# A minibinder for a Deferribacter DUF3783 protein

A loop tryptophan marks one end of the binding site on the target, a DUF3783 domain-containing protein from Deferribacter. Beside it runs a β-strand edge, flanked by helices carrying both hydrophobic and charged side chains.

Target sequence: MRTTKILVCGMGEIEFGALCKMCEKEKFDEPVIVFEGHKDLLVKDLLKFQPDVENKKATKERMILFNDMPQQEIIRFIETYKKYGFPKPLFCVVTEHNVEWSIEYLLSHLVKEREEVERYHRMRQKR

Starting binder, 70 residues: QKDNYRIFEVEFKNKKGNDVTLDLAFDKNGELLKAFAELGPHGYIYELDEEEIDDVKEFIDFAKKKIKKQ

Here is the predicted structure of the unmutated complex.
């Protein structure tokens, strides 16, 4: 049984289909999508199995979560994703800490961290 | 042609005490192409801007020496 290497949320069906085609063409592992109905489930469980849920709406925030991938492949994915013109997501990697978190809790922390990083960049750059 | 690069990885603690993994991507000539940071515990990944690259210049110089020896 394979553990998911690329976990995705915040995409609709058509956009996720396009991402899957990118991954196939560019020889990445097949990504797995999670929905709003999965938001209370833990990262560690969703990496192994995505139960059926009634709420299949995309989460509010877009995230791409990498699990057990070499750093060279993570960077290649990020650059390829940008070249294909997909909207910017929250990129993150599974850690010994966040693997124990729910998707909802992880997303909330990533949003806060993105805001801090973006604010820091604006303060250090003119305007 | 394609983007072929080598990754040199450095782990350190930032001023807040959080674990950071710095991923430095070099081209075949040993020049830095891009740098990414991975912040624990949430694992957020972002690309360093030019000023942030300057801040880690000593890590970059060390990585260049290691890559040339290989």
């Amino acid at each position: 049984m394979r553990t998911t290497k690329i976990l995705v949320c915040g995409m609709g069906e058509i956009e996720f289909g396009a991402l899957c085609k990118m991954c196939e063409k560019e020889k990445f592992d097949e990504p797995v999508i999670v929905f709003e109905g999965h938001k209370d489930l833990l990262v560690k469980d969703l990496l192994k199995f995505q139960p059926d849920v009634e709420n299949k709406k995309a989460t509010k925030e877009r995230m791409i979560l990498f699990n057990d991938m070499p750093q060279q492949e993570i960077i290649r994915f990020i650059e390829t994703y940008k070249k294909y013109g997909f909207p910017k997501p929250l990129f993150c990697v599974v850690t010994e800490h966040n693997v124990e978190w729910s998707i909802e809790y992880l997303l909330s922390h990533l949003v806060k961290e993105r805001e801090e990083v973006e604010r820091y960049h604006r303060m250090r750059q003119k305007r | 042609q394609k983007d072929n690069y080598r990754i040199f990885e450095v782990e350190f603690k930032n001023k807040k005490g959080n674990d950071v993994t710095l991923d430095l991507a070099f081209d075949k000539n040993g020049e830095l192409l891009k740098a990414f940071a991975e912040l624990g515990p949430h694992g957020y990944i972002y690309e360093l801007d030019e000023e942030e690259i300057d801040d880690v210049k000593e890590f970059i110089d060390f990585a260049k020496k290691k890559i040339k020896k290989q």

All structures and changes in binding described here are computed, and none has been checked by measurement.

The binder's fourth strand pairs with target F91 and V93 through the backbones of G43 and I45, and the preceding loop rests against target W101. The binder's sheet covers the target helix bearing Q71 and I75, while its own helix reaches target H121 and R124. Substitutions are always in the binder. Each variant is compared with the reference, the best design up to that point.

## The paired strand and the sheet beside it

I7M/E9L/Y44T ranks lower than the starting design. On the fourth strand, Y44 lies against target L110, E113, R114 and V117, a surface that the small threonine hardly reaches. On the first strand, M7 adds contact with target I75, while L9 still touches target Q71 but cannot hydrogen bond to it as glutamate does. Losing the aromatic ring is a plausible cause, though the variant does not isolate it.

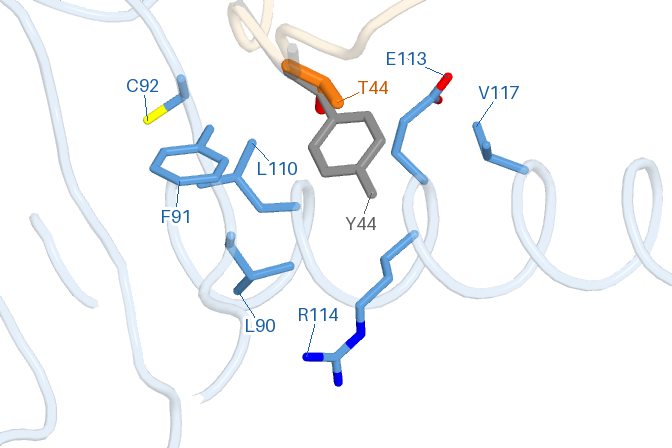
Y44T near target L110, E113, R114 and V117, with the old side chain in gray, the new one in orange and target residues in blue. These views use one predicted model apiece and draw its polar contacts as dashes; only those that persist from model to model count as bonds in the text.

F36P/I45V/E52L is strongly disfavored by the calculation, which cannot place the binder reliably. In the reference, F36 covers target I75 and I78, I45 sits among target F66, F91, C92 and V93, and E52 hydrogen bonds to target H121. Proline removes a ring and a backbone NH from the third strand, valine offers less bulk, and leucine has no polar group. Any of these could contribute.

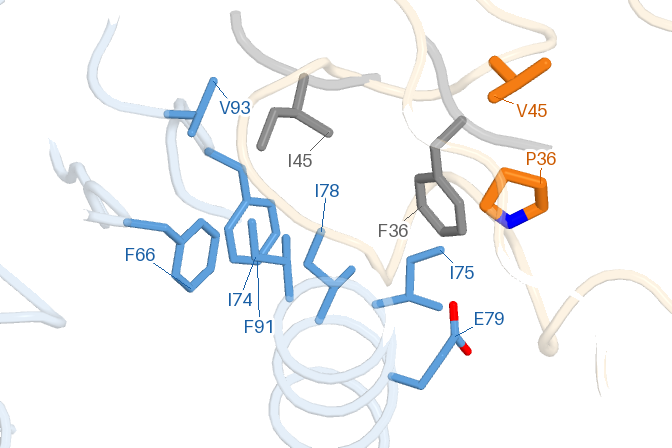
I45V and F36P, overlaid on the reference pose, with target F66, I75, I78, F91 and V93.

N18Q comes out ahead in the prediction and becomes the reference. N18, on the second strand, has no lasting contact with the target, whereas Q18 hydrogen bonds to target E113. The extra methylene probably brings the amide within reach of the carboxylate. Binder H42 also gains contact with target L110.

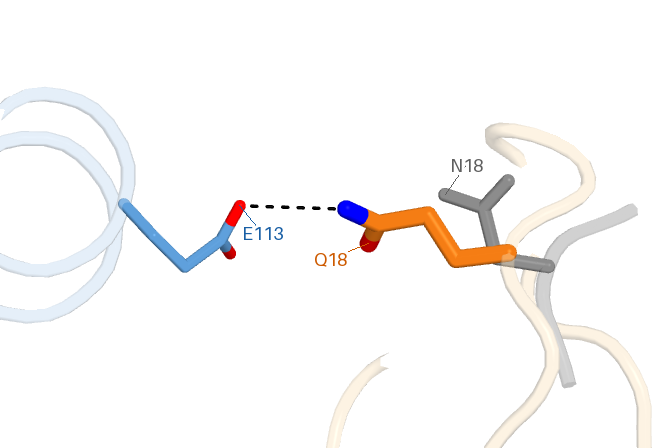
N18Q beside target E113.

F36Y is predicted to be tolerated, with no clear gain, so it is not kept. The ring still covers target I75 and I78, and the hydroxyl adds a hydrogen bond to target E79. Such a bond may do little more than replace one to water.

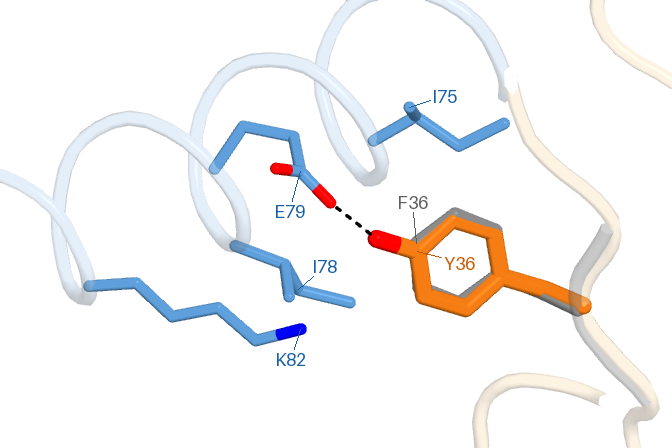
F36Y with target I75, I78, E79 and K82.

## The sheet face and the binder's helix

D23I/G40F/K68L is predicted to stabilize the complex, and all three substitutions are carried forward. On the second strand, I23 keeps the aspartate's contact with target Q71 without placing a charge near hydrophobic target I75. F40, at the end of the third strand, meets target T95, where glycine makes no steady contact. Helix position 68 stays off the interface. Added nonpolar contact is a reasonable explanation, but the individual shares are unknown.

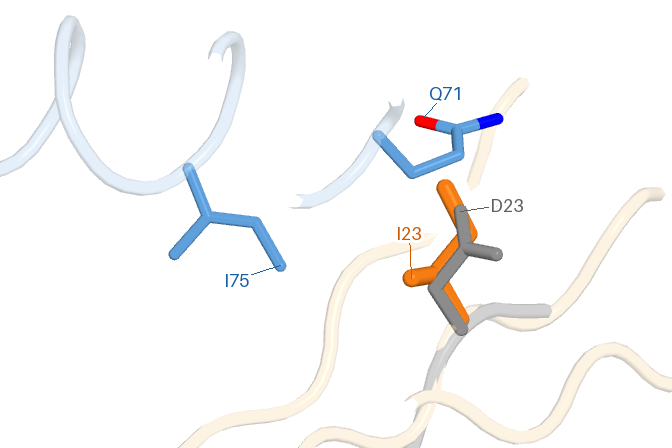
D23I near target Q71 and I75.

L39P/Y46L/D55G ranks much lower. Proline all but loses the contact L39 makes with target E113, and the hydrogen bonds from binder Q18 and H42 to that glutamate disappear too. L46 still touches target V117, but G55 gives up a salt bridge to target R124. Proline in a strand and glycine in a helix may also weaken the binder's fold.

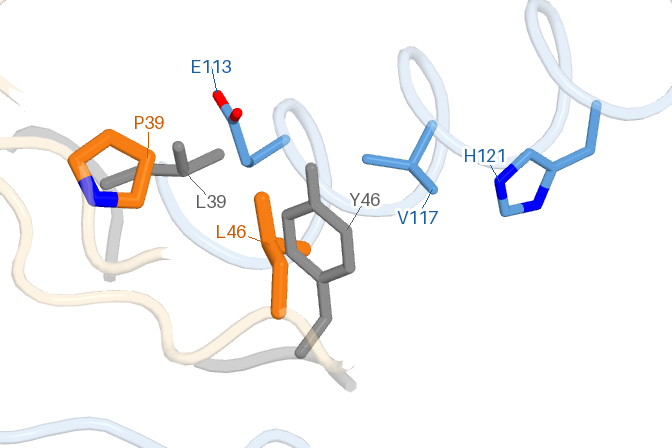
Y46L and L39P with target E113, V117 and H121.

E51D leaves the ranking about level, and the reference stands. In this comparison, helix residue E51 only grazes target R124 and Q125, while D51 rests against R124 without forming a salt bridge. The charge is conserved and the contact changes little.

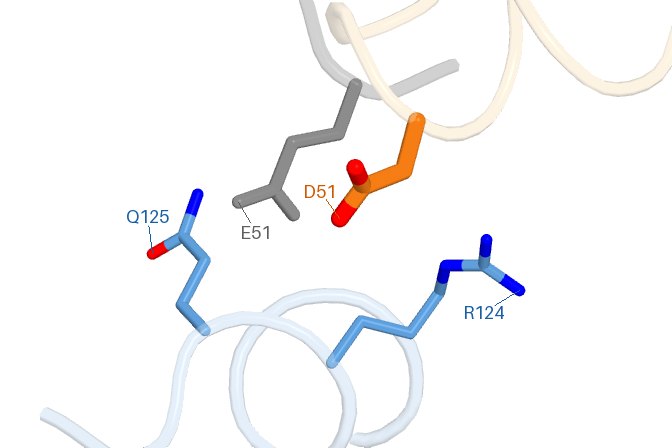
E51D beside target R124 and Q125.

F36Y, now in the background containing I23 and F40, makes no appreciable difference to the prediction and is set aside. Tyrosine again covers target I75 and I78 and hydrogen bonds to target E79. Elsewhere, binder I23 gains contact with target I75 while binder I45 loses it with target V93.

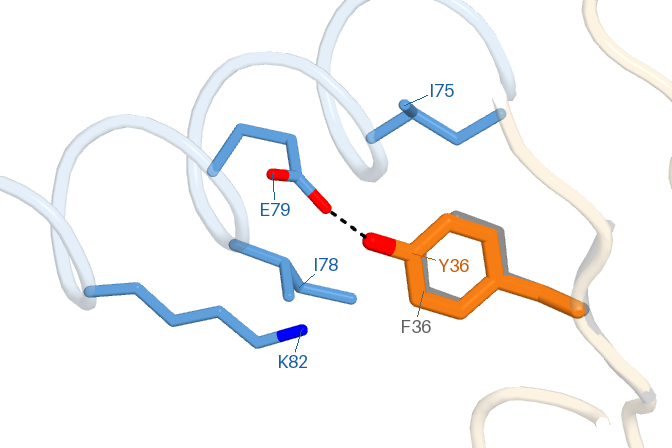
F36Y among target I75, I78, E79 and K82.

## Contacts along the flanking target helices

Y5F/E38G/D49N is predicted to be very damaging. In the N-terminal loop, F5 retains the backbone hydrogen bond to target Q72 and the contact with I75. Loop position 49 only brushes target H121 with either side chain. The clearest local loss is on the third strand, where G38 gives up the glutamate's contacts with target Q71 and V93. Binder contacts with target E113 and W101 also fall away, suggesting that glycine loosens this strand and the loop after it.

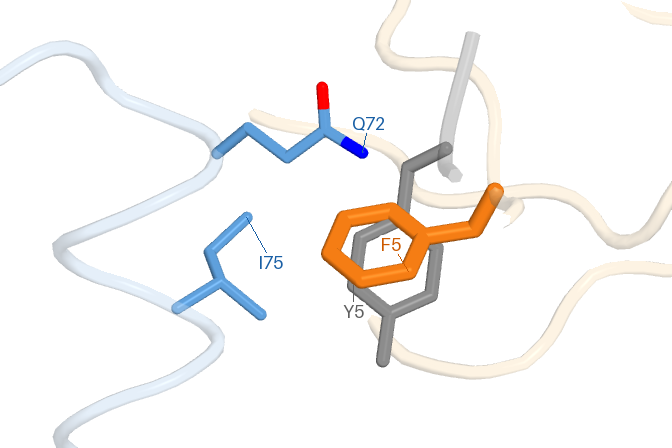
Y5F next to target Q72 and I75.

With E38D/E47R/E52K, the design falls far behind in the prediction and has no dependable bound arrangement. E47 in the reference forms a salt bridge with target K82, and E52 binds target H121 close to R124. Both charge reversals would therefore bring positive groups toward positive target residues. The shorter D38 may also fall short of target Q71. These explanations rest on the reference structure alone.

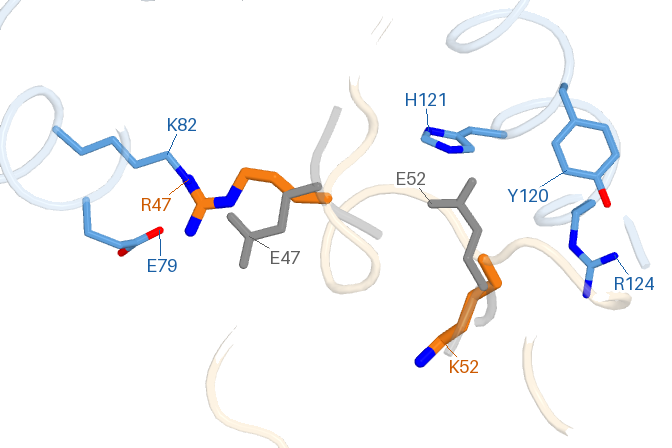
E52K and E47R, overlaid on the reference pose, with target E79, K82, Y120, H121 and R124.

A25P is predicted to destabilize the complex. Alanine and proline both make only glancing contact with target I75, so the direct contact does not explain the result. Proline probably distorts the second strand, consistent with binder Y5 slipping off I75.

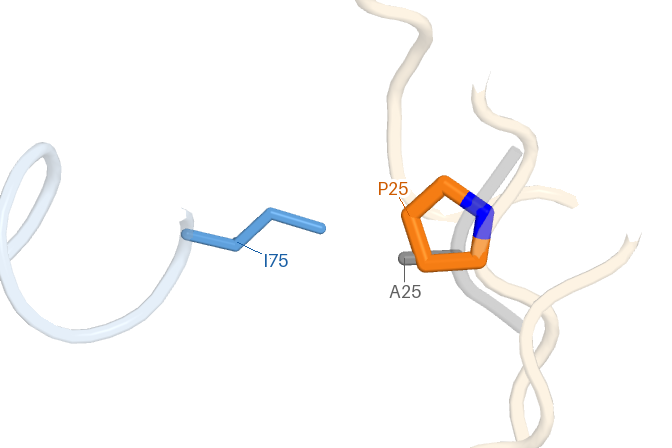
A25P near target I75.

E47Q ranks about the same as the reference and is not adopted. The neutral amide on the fourth strand loses the salt bridge to target K82, but also removes a negative charge from beside target E79. The lost attraction and the relieved repulsion may roughly cancel.

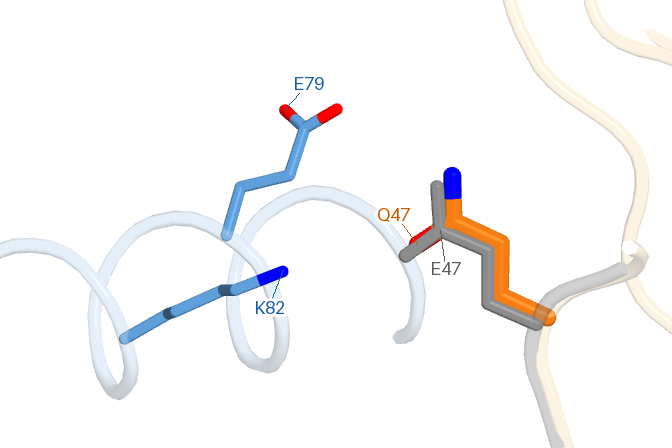
E47Q with target E79 and K82.

I7L/E38H/E52D is favored by the calculation and becomes the new reference. L7 settles against target Q71, Q72 and I75, where isoleucine makes only light contact in this background. D52 keeps the hydrogen bond to target H121 and adds a salt bridge to R124. Binder D49 also pairs with R124, and binder D55 hydrogen bonds to target Y120. H38 has little contact with target Q71 or V93, so the glutamate's hydrogen bond to Q71 appears dispensable here. Positions 7 and 52 offer the likeliest explanations, though neither is tested alone.

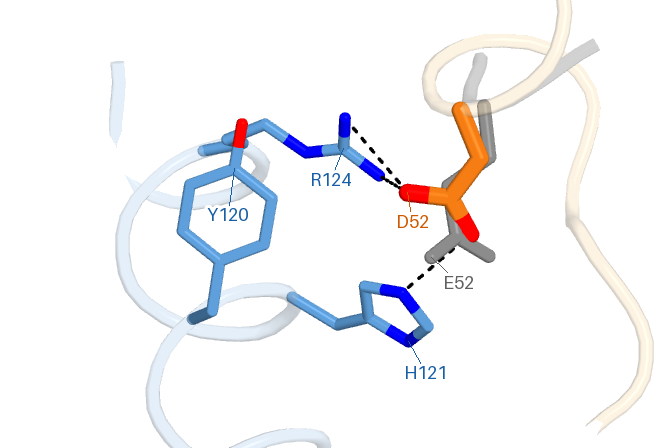
E52D with target Y120, H121 and R124.

## Around target E79 and Q71

F36Y/E51D/I67L comes out behind in the prediction. In the current reference, binder Y5 touches target E79 and hydrogen bonds to it. Here Y36 bonds to E79 and Y5 loses hold of it. D51 also drops the salt bridge that E51 now makes with target R124, while helix position 67 stays clear of the target. Either loss could matter.

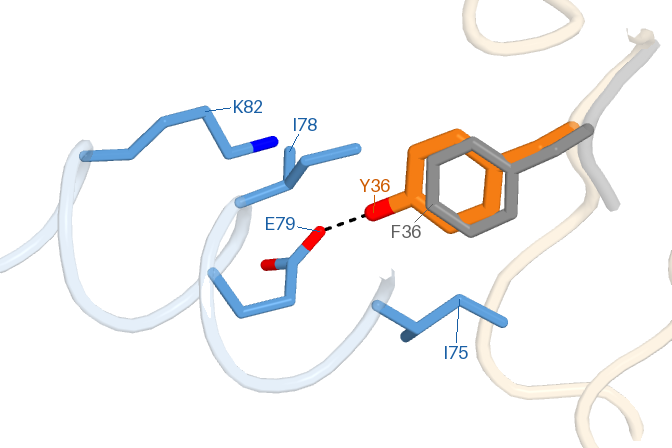
F36Y alongside target I75, I78, E79 and K82.

The calculation strongly disfavors K2S/I23N/F40H. Loop position 2 has no steady target contact before or after. N23 still touches target Q71 but is polar, and H40 loses the contact F40 makes with target T95. Binder L39 and P41 also come away from target E113 and W101. The result supports nonpolar side chains at 23 and 40, without separating the two.

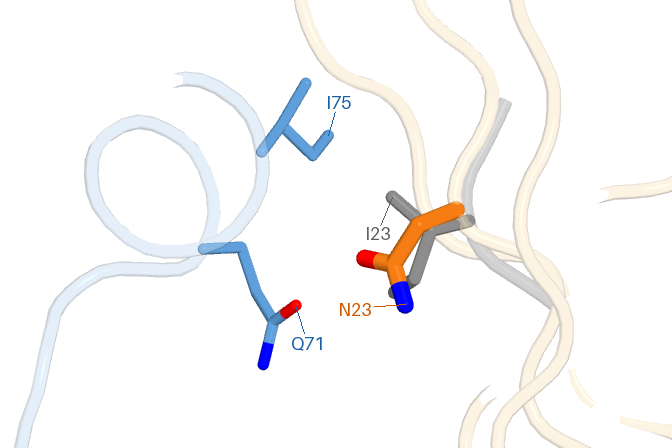
I23N beside target Q71 and I75.

F12Y/F36Y/I53Y is predicted to be neutral, leaving the reference unchanged. Positions 12, on the first strand, and 53, in the helix, do not engage the target. Y36 covers target I75 and I78 as phenylalanine does. In this model it makes no hydrogen bond to target E79, and binder Y5 keeps its own.

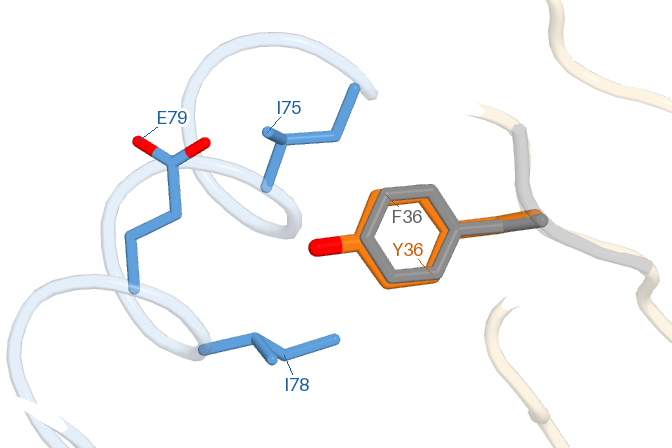
F36Y with target I75, I78 and E79.

F36Y alone ranks lower in this background. Y36 hydrogen bonds to target E79, binder Y5 loses its contacts with that residue, and binder L39 loses contact with target E113. The two tyrosines may compete for one carboxylate. That would fit the earlier neutral results, in which no bond from Y5 to E79 is lost.

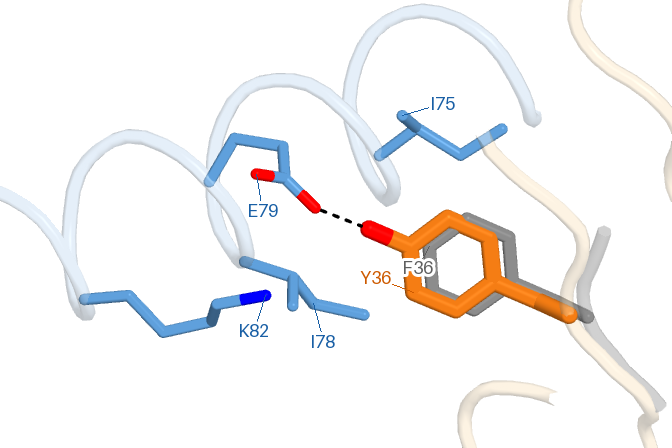
F36Y near target I75, I78, E79 and K82.

E9R/F36Y/D49E is disfavored by the calculation. Position 9 only skims target Q71 with either charge. Y36 again takes the place of binder Y5 at target E79. The longer E49 still touches target H121 but loses the salt bridge to R124, as does binder E51. F36Y could account for the decline by itself, although the weakened pairing with R124 may add to it.

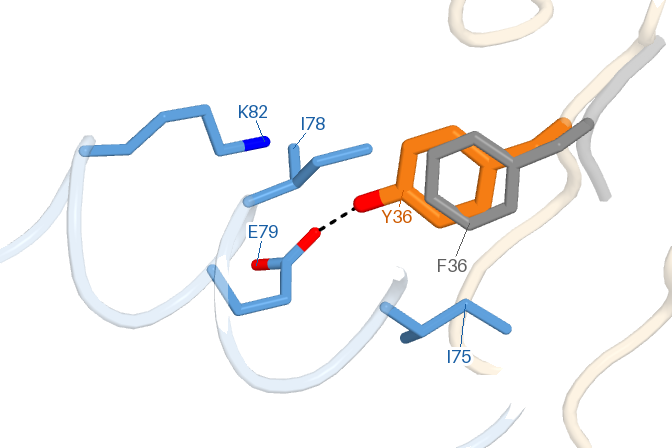
F36Y and target I75, I78, E79 and K82.

## The assembled interface

The best design carries I7L/N18Q/D23I/E38H/G40F/E52D/K68L. It ranks far higher than the starting design, and its interface is predicted with confidence.

Final binder sequence: QKDNYRLFEVEFKNKKGQDVTLILAFDKNGELLKAFAHLFPHGYIYELDEEDIDDVKEFIDFAKKKILKQ

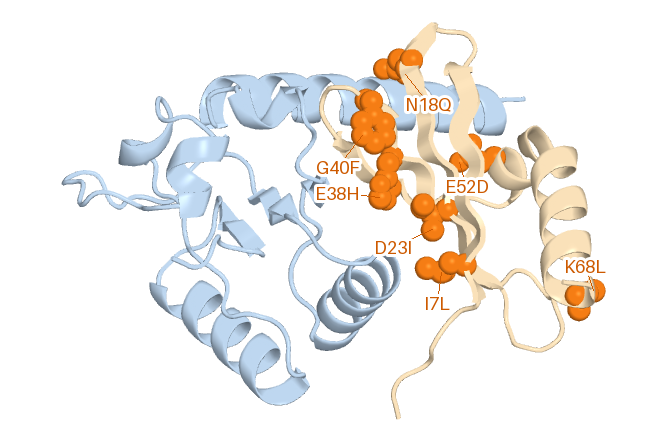
The whole final complex, with the target in pale blue, the binder in pale orange and the side chains that differ from the start as orange spheres.

## What the target wants from a binder

The predictions favor a binder that pairs with the target's strand edge through G43 and I45, with a bulky hydrophobic side chain at 45 reaching target F66. A large aromatic at 44 suits the surface around target L110, and P41 and H42 sit against target W101. Nonpolar residues at 7, 23 and 36 cover the target helix from Q71 to I78, and a phenylalanine at 40 meets target T95.

Among polar contacts, the predictions favor glutamine at 18 for target E113, tyrosine at 5 for target E79, and acidic residues at 49, 51, 52 and 55 around target R124. Position 47 tolerates a neutral amide. Apart from Q18, these preferences rest largely on modelled contacts and combined substitutions.

The calculations argue against proline in the strands, glycine at 38 or 55, polar replacements at 23 and 40, and positive charges facing target K82 or R124, again mostly from combined substitutions. At 36, phenylalanine is the safer choice, since tyrosine brings no predicted gain and is disfavored when it displaces binder Y5 from target E79.